Client: The target is a universal stress protein from Methanobacteriales: MILYKKILLPTDGSEYSEKAGEYAIWIADKSLSQIIVLNVVDTSYLRSLPQRDLELSLENEFQEEGNAAVQKFSQTLEKSQCEGKCSIPMVSMIKKGKPAQEIVKTIEEEGIDLVVIGASGKHGFNRLYPGSVTESVVRLASCPVLVVK

The starting minibinder is: SEALADELLARVVDIVKNNPIKESMKLIVEVFREAAKEQGVSQDKIDEAASNLINFMNAYNREHGLDEGDKWSELTARKIVKLMPLMIKYFGQ

Consultant: Every structure and outcome here comes from computation, not from measurement.

Client: Round one is Ala59Val/Leu66His/Ser73Asp. Binder Ala59 rests on target Tyr45; in a binder loop, Leu66 has no steady partner and Ser73 grazes target Gly121 and Lys122.

Consultant: Predicted stability is essentially unchanged, so the starting design remains our baseline, the best so far. Val59 meets target Tyr45 and Ser48, while Asp73 and, faintly, His66 reach target His123. New contacts need not bring a net benefit.

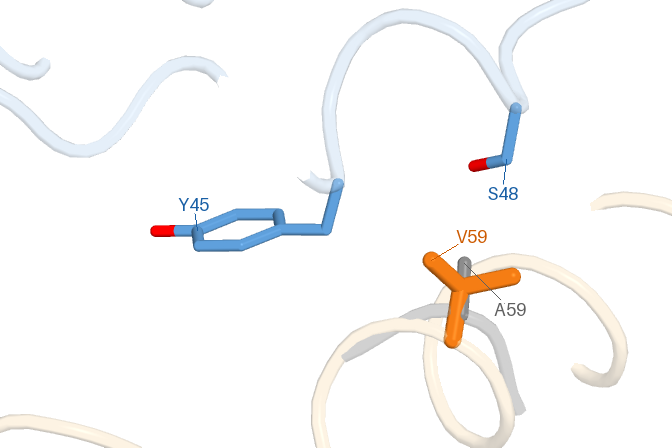
Ala59Val beside target Tyr45 and Ser48, with the old side chain gray, the new one orange and target residues blue. Here and below, any dashes link polar atoms that lie close in one sampled model; the discussion ignores those that don't recur across predictions.

Client: What about Lys79Glu? In the binder's fourth helix, Lys79 lies against target Phe62 and forms a salt bridge with Glu65.

Consultant: This replacement is predicted to destabilize the complex, and no reliable binding arrangement emerges. Reversing the charge probably turns attraction to target Glu65 into repulsion. Lys79 stays.

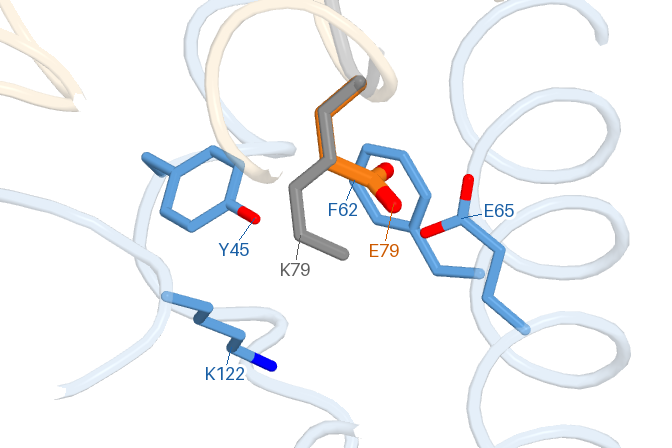
Lys79Glu overlaid on the baseline pose, with target Tyr45, Phe62, Glu65 and Lys122.

Client: Next is Ser73Asp/Leu75Phe/Lys79Gly. It revisits binder Ser73 and Lys79 and adds Leu75, which contacts target Asp12 and Ser14.

Consultant: A large predicted loss, so it is dropped; the binder's placement becomes uncertain. Glycine cannot form the salt bridge and may loosen the helix, while phenylalanine may crowd the target loop, but their effects cannot be separated.

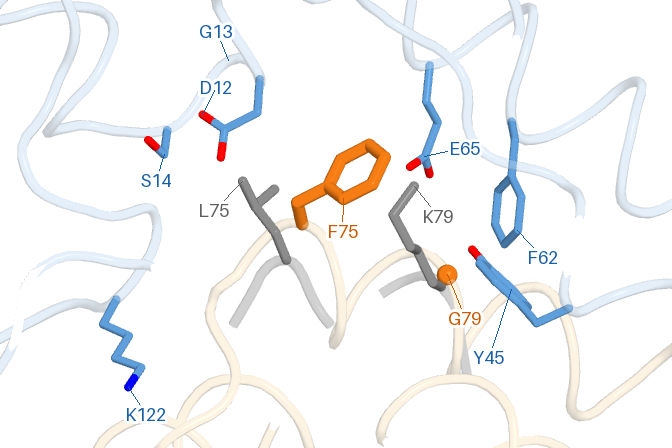
Lys79Gly and Leu75Phe, with target residues including Asp12, Ser14, Phe62 and Glu65.

Client: And Asn55Gln/Glu63Met/Leu83Met? Binder Asn55 brushes target Ser48, Glu63 lies against target Ser44 and Tyr45, and Leu83 nestles among target Leu49, Leu54 and Leu58.

Consultant: Together they are predicted to destabilize the complex, and the baseline holds. There is no dependable model of the new contacts. Flexible methionine may fit the leucine cluster less well, or position 63 may prefer a polar group.

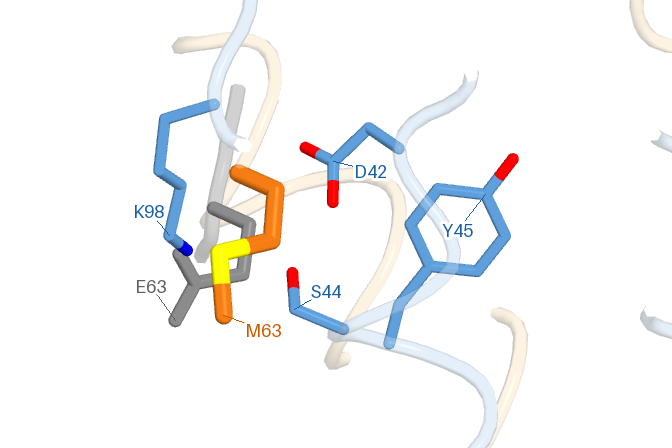
Glu63Met near target Asp42, Ser44, Tyr45 and Lys98.

Client: Round five is Ser42Pro, at a binder loop position without steady target contact.

Consultant: A predicted gain, and the new baseline. Pro42 has no steady partner either, although binder Asn52 gains a hydrogen bond to target Gln51. Proline might stiffen the loop and help position the following helix.

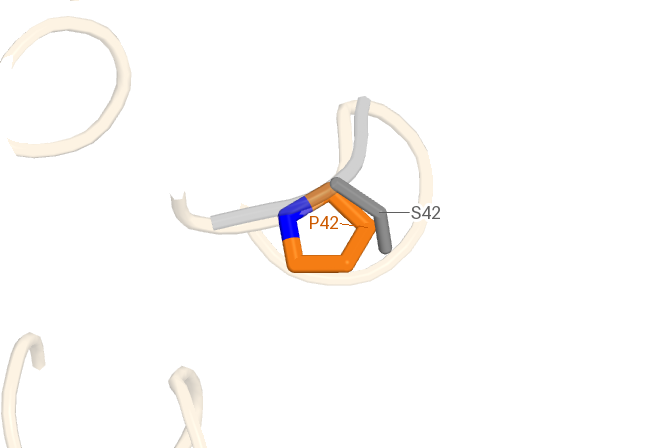
Ser42Pro, with no target residue near enough to draw.

Client: How does Glu48Met/Asn52Arg/Lys82Pro fare? Binder Glu48 skims target Gln51, while Asn52 bonds to it and touches target Pro50. Binder Lys82 pairs with target Glu61 and leans on Phe62 and Glu65.

Consultant: It is predicted to destabilize the complex greatly and is set aside, with no trustworthy pose. Proline is a plausible cause, since it removes a positive charge and tends to break helices, but the other replacements may contribute.

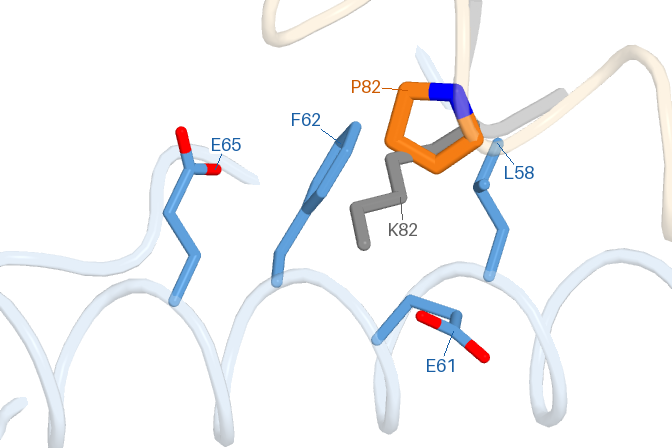
Lys82Pro with target Leu58, Glu61, Phe62 and Glu65.

Client: Then comes Asn52Asp/Gly69Thr/Pro85Leu. Of these binder residues, only Asn52 steadily contacts the target, at Pro50 and Gln51.

Consultant: This set is predicted to stabilize the complex, and all three carry forward. Asp52 keeps target Pro50 but loses the hydrogen bond; Thr69 and Leu85 find no steady partners. The contacts don't explain the gain, though removing proline may regularize the fourth helix.

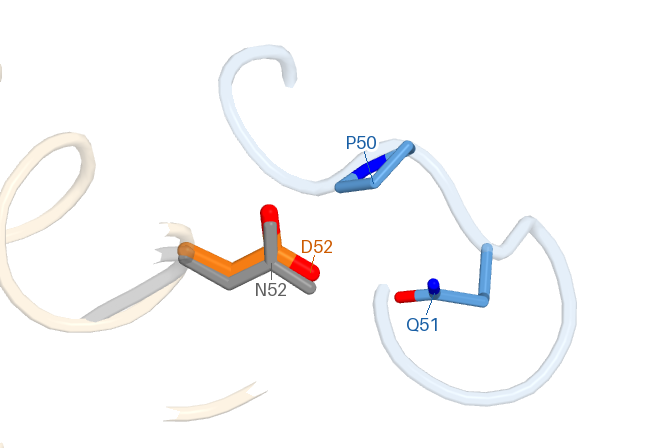
Asn52Asp beside target Pro50 and Gln51.

Client: Round eight is Asp70Glu/Leu75Gln. Binder loop residue Asp70 hydrogen-bonds to target His123, and Leu75 still rests on target Asp12 and Ser14.

Consultant: The prediction is about level, so neither is kept. Glu70 loses target His123, and Gln75 retains only target Ser14. The lost contacts may matter little, or the replacements may offset each other.

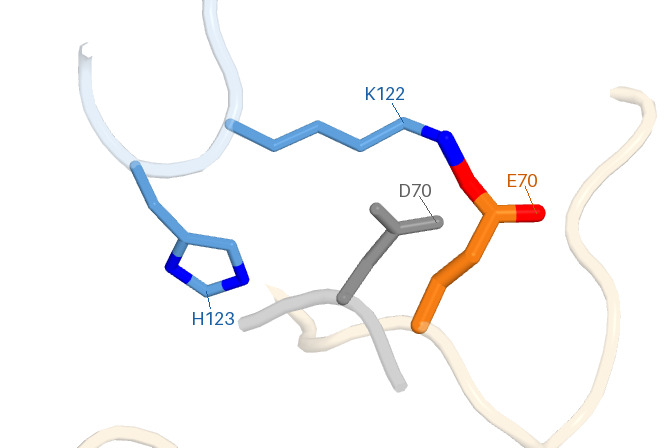
Asp70Glu near target Lys122 and His123.

Client: What of Asn19His/Lys71Pro? Both sit in binder loops, without lasting target contacts.

Consultant: Neither a predicted gain nor a loss, and the baseline stands. His19 has no steady partner, while Pro71 settles against target His123, apparently adding little.

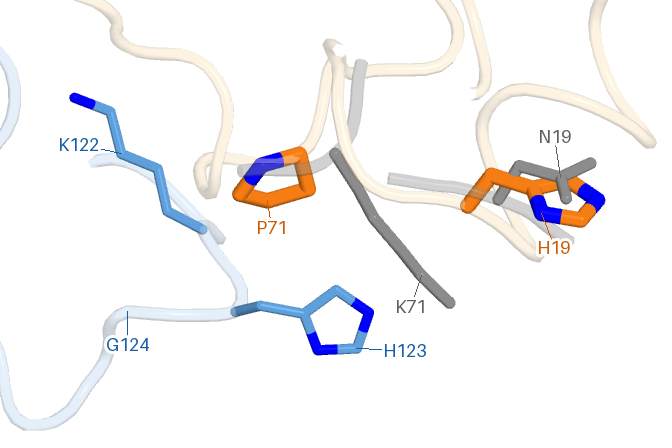
Lys71Pro and Asn19His, with target Lys122, His123 and Gly124.

Client: And His64Asn/Leu75Gln? Binder His64 makes a backbone hydrogen bond with target Ser132, and Leu75 touches target Asp12 and Ser14.

Consultant: The pair brings a predicted gain and joins the baseline. Asn64 only brushes target Tyr45, Lys122 and Ser132, and Gln75 has no steady contact, but binder Glu63 gains a backbone hydrogen bond with target Lys98. Smaller asparagine may let the third helix settle differently, though neither replacement is tested alone.

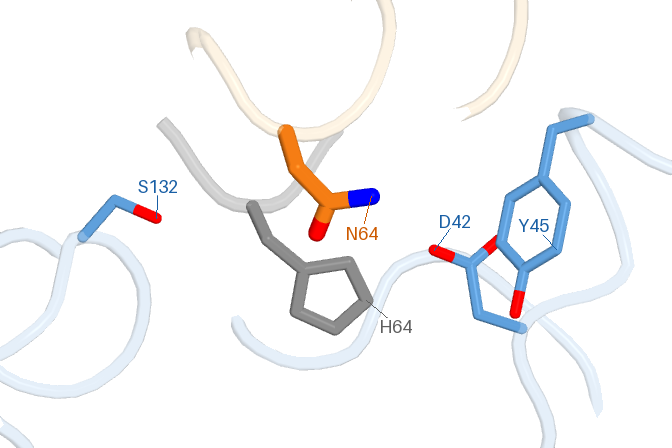
His64Asn with target Asp42, Tyr45 and Ser132.

Client: Round eleven is Met87Lys. This methionine, in the binder's fourth helix, lies against target Leu54.

Consultant: The predicted loss is large, so methionine stays. Lys87 still touches target Leu54 and adds a hydrogen bond to Gln51, which probably cannot repay the cost of placing a charge against a hydrophobic patch.

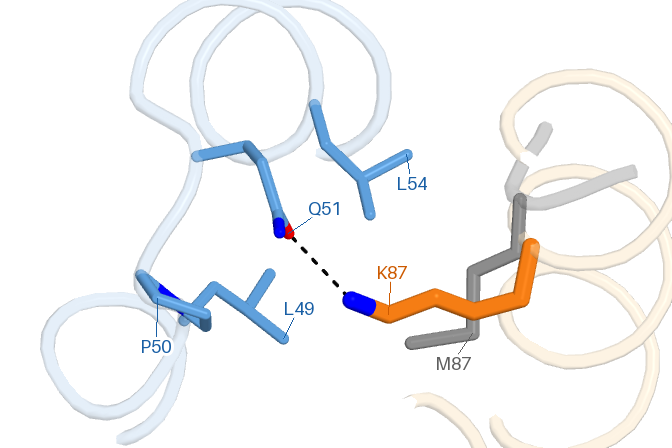
Met87Lys among target Leu49, Pro50, Gln51 and Leu54.

Client: What about Asp70Glu alone? Binder Asp70 now only grazes target Lys122 and His123.

Consultant: Predicted stability hardly moves, and the baseline is retained. Glu70 finds no steady partner, and binder Glu63 loses a hydrogen bond to target Ser44. Extra reach alone seems to offer little.

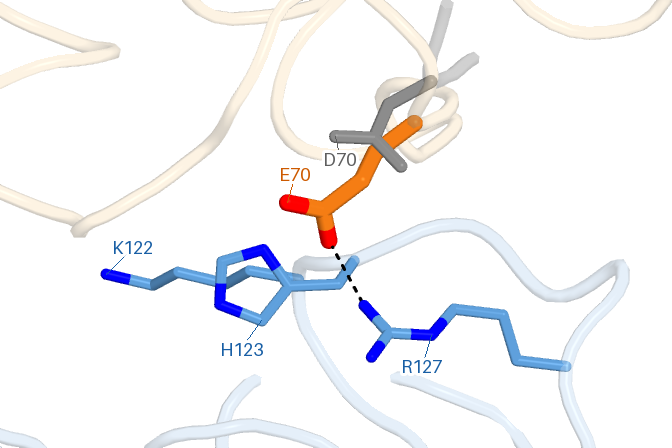
Asp70Glu with target Lys122, His123 and Arg127.

Client: Next is Asn19His/Asp70Glu/Lys71Pro. Among these binder loop residues, only Asp70 has those faint target contacts.

Consultant: The combination is predicted to stabilize the complex and becomes the baseline. Glu70 forms a salt bridge with target Lys122 and touches Tyr129; Pro71 meets both, plus target His123. His19 remains unengaged, while binder Gln75 reaches target Ser14. Proline may shape the loop so glutamate finds its partner. That would fit the neutral results for the separate parts, although round nine uses an older baseline.

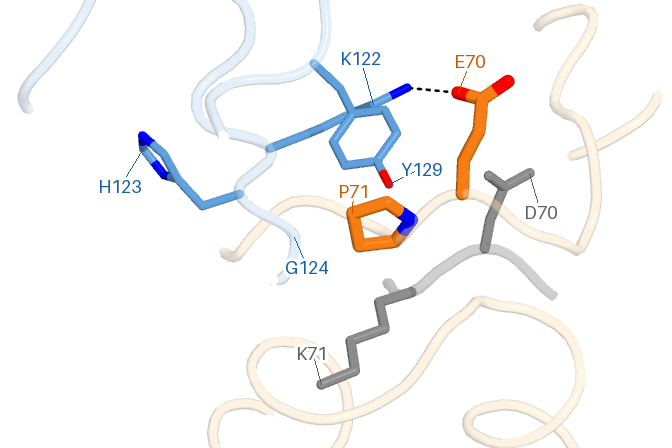
Lys71Pro and Asp70Glu with target Lys122, His123, Gly124 and Tyr129.

Client: How about Asn55Lys/Glu63Asp/Glu70Leu? Binder Asn55 skims target Ser48. Glu63 hydrogen-bonds to target Ser44, rests on Tyr45 and pairs with Lys98, while binder Glu70 engages target Lys122 and Tyr129.

Consultant: A large predicted loss, so none is adopted. Lys55 still skims target Ser48. Asp63 keeps the salt bridge but loses the backbone bond to target Lys98 and sits near negatively charged target Asp42. Leu70 touches target His123 instead of its former partners, and binder Pro71 loses target Tyr129. Repulsion and the missing Lys122 salt bridge probably outweigh new packing around that target lysine.

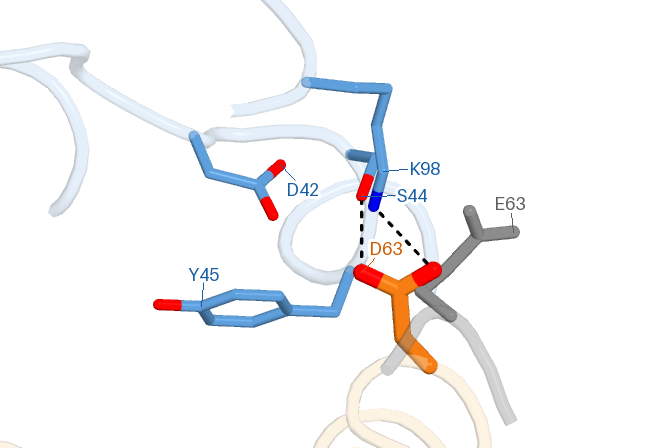
Glu63Asp with target Asp42, Ser44, Tyr45 and Lys98.

Client: And Tyr60Asp/Glu70Asp/Phe91Leu? Binder Tyr60 lies against target Tyr45, Glu70 engages target Lys122 and Tyr129, and Phe91 brushes target Gln51.

Consultant: These are predicted to destabilize the complex severely and are discarded. No credible pose remains to inspect, but trading an aromatic ring for a charge beside target Tyr45 could be costly, as could shortening the other two side chains.

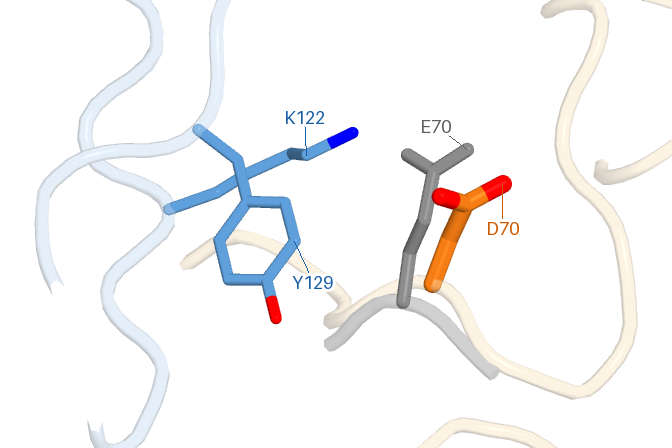
Glu70Asp overlaid on the baseline pose, with target Lys122 and Tyr129.

Client: Which design comes out best overall?

Consultant: The round thirteen design, a large predicted gain over the start, with a confidently modelled interface. It carries Asn19His/Ser42Pro/Asn52Asp/His64Asn/Gly69Thr/Asp70Glu/Lys71Pro/Leu75Gln/Pro85Leu.

Its sequence is: SEALADELLARVVDIVKNHPIKESMKLIVEVFREAAKEQGVPQDKIDEAASDLINFMNAYNRENGLDETEPWSEQTARKIVKLMLLMIKYFGQ

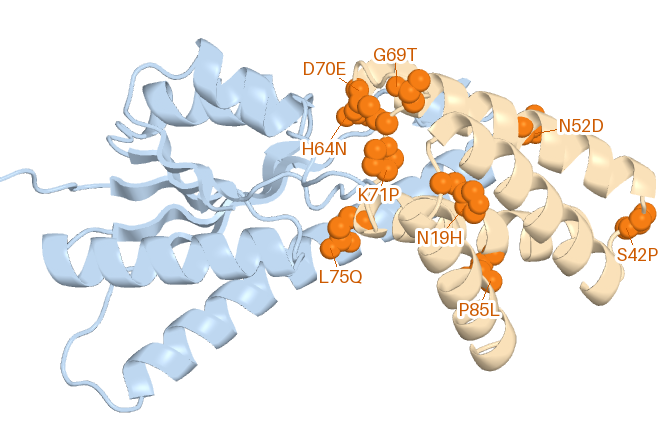
The final complex, with the target pale blue, the binder pale orange and side chains that differ from the start as orange spheres.

Client: So what does this target want from a binder?

Consultant: The predictions favor a hydrophobic center: binder Phe56, Leu83, Leu86 and Met87 against the target's leucine patch, with Ala59 and Tyr60 on target Tyr45. Support for Phe56 and Leu86 comes from modelled contacts alone.

Around that center, they favor complementary charges: binder Lys79 and Lys82 facing the acidic patch of target Glu61 and Glu65, Glu63 facing target Lys98, and Glu70, alongside Pro71, facing target Lys122. Proline also suits binder loop position 42.

They argue against an acid at binder position 79 or lysine at 87. Less certainly, because these replacements come in groups, they disfavor glycine or proline within the fourth helix and aspartate at 60 or 63.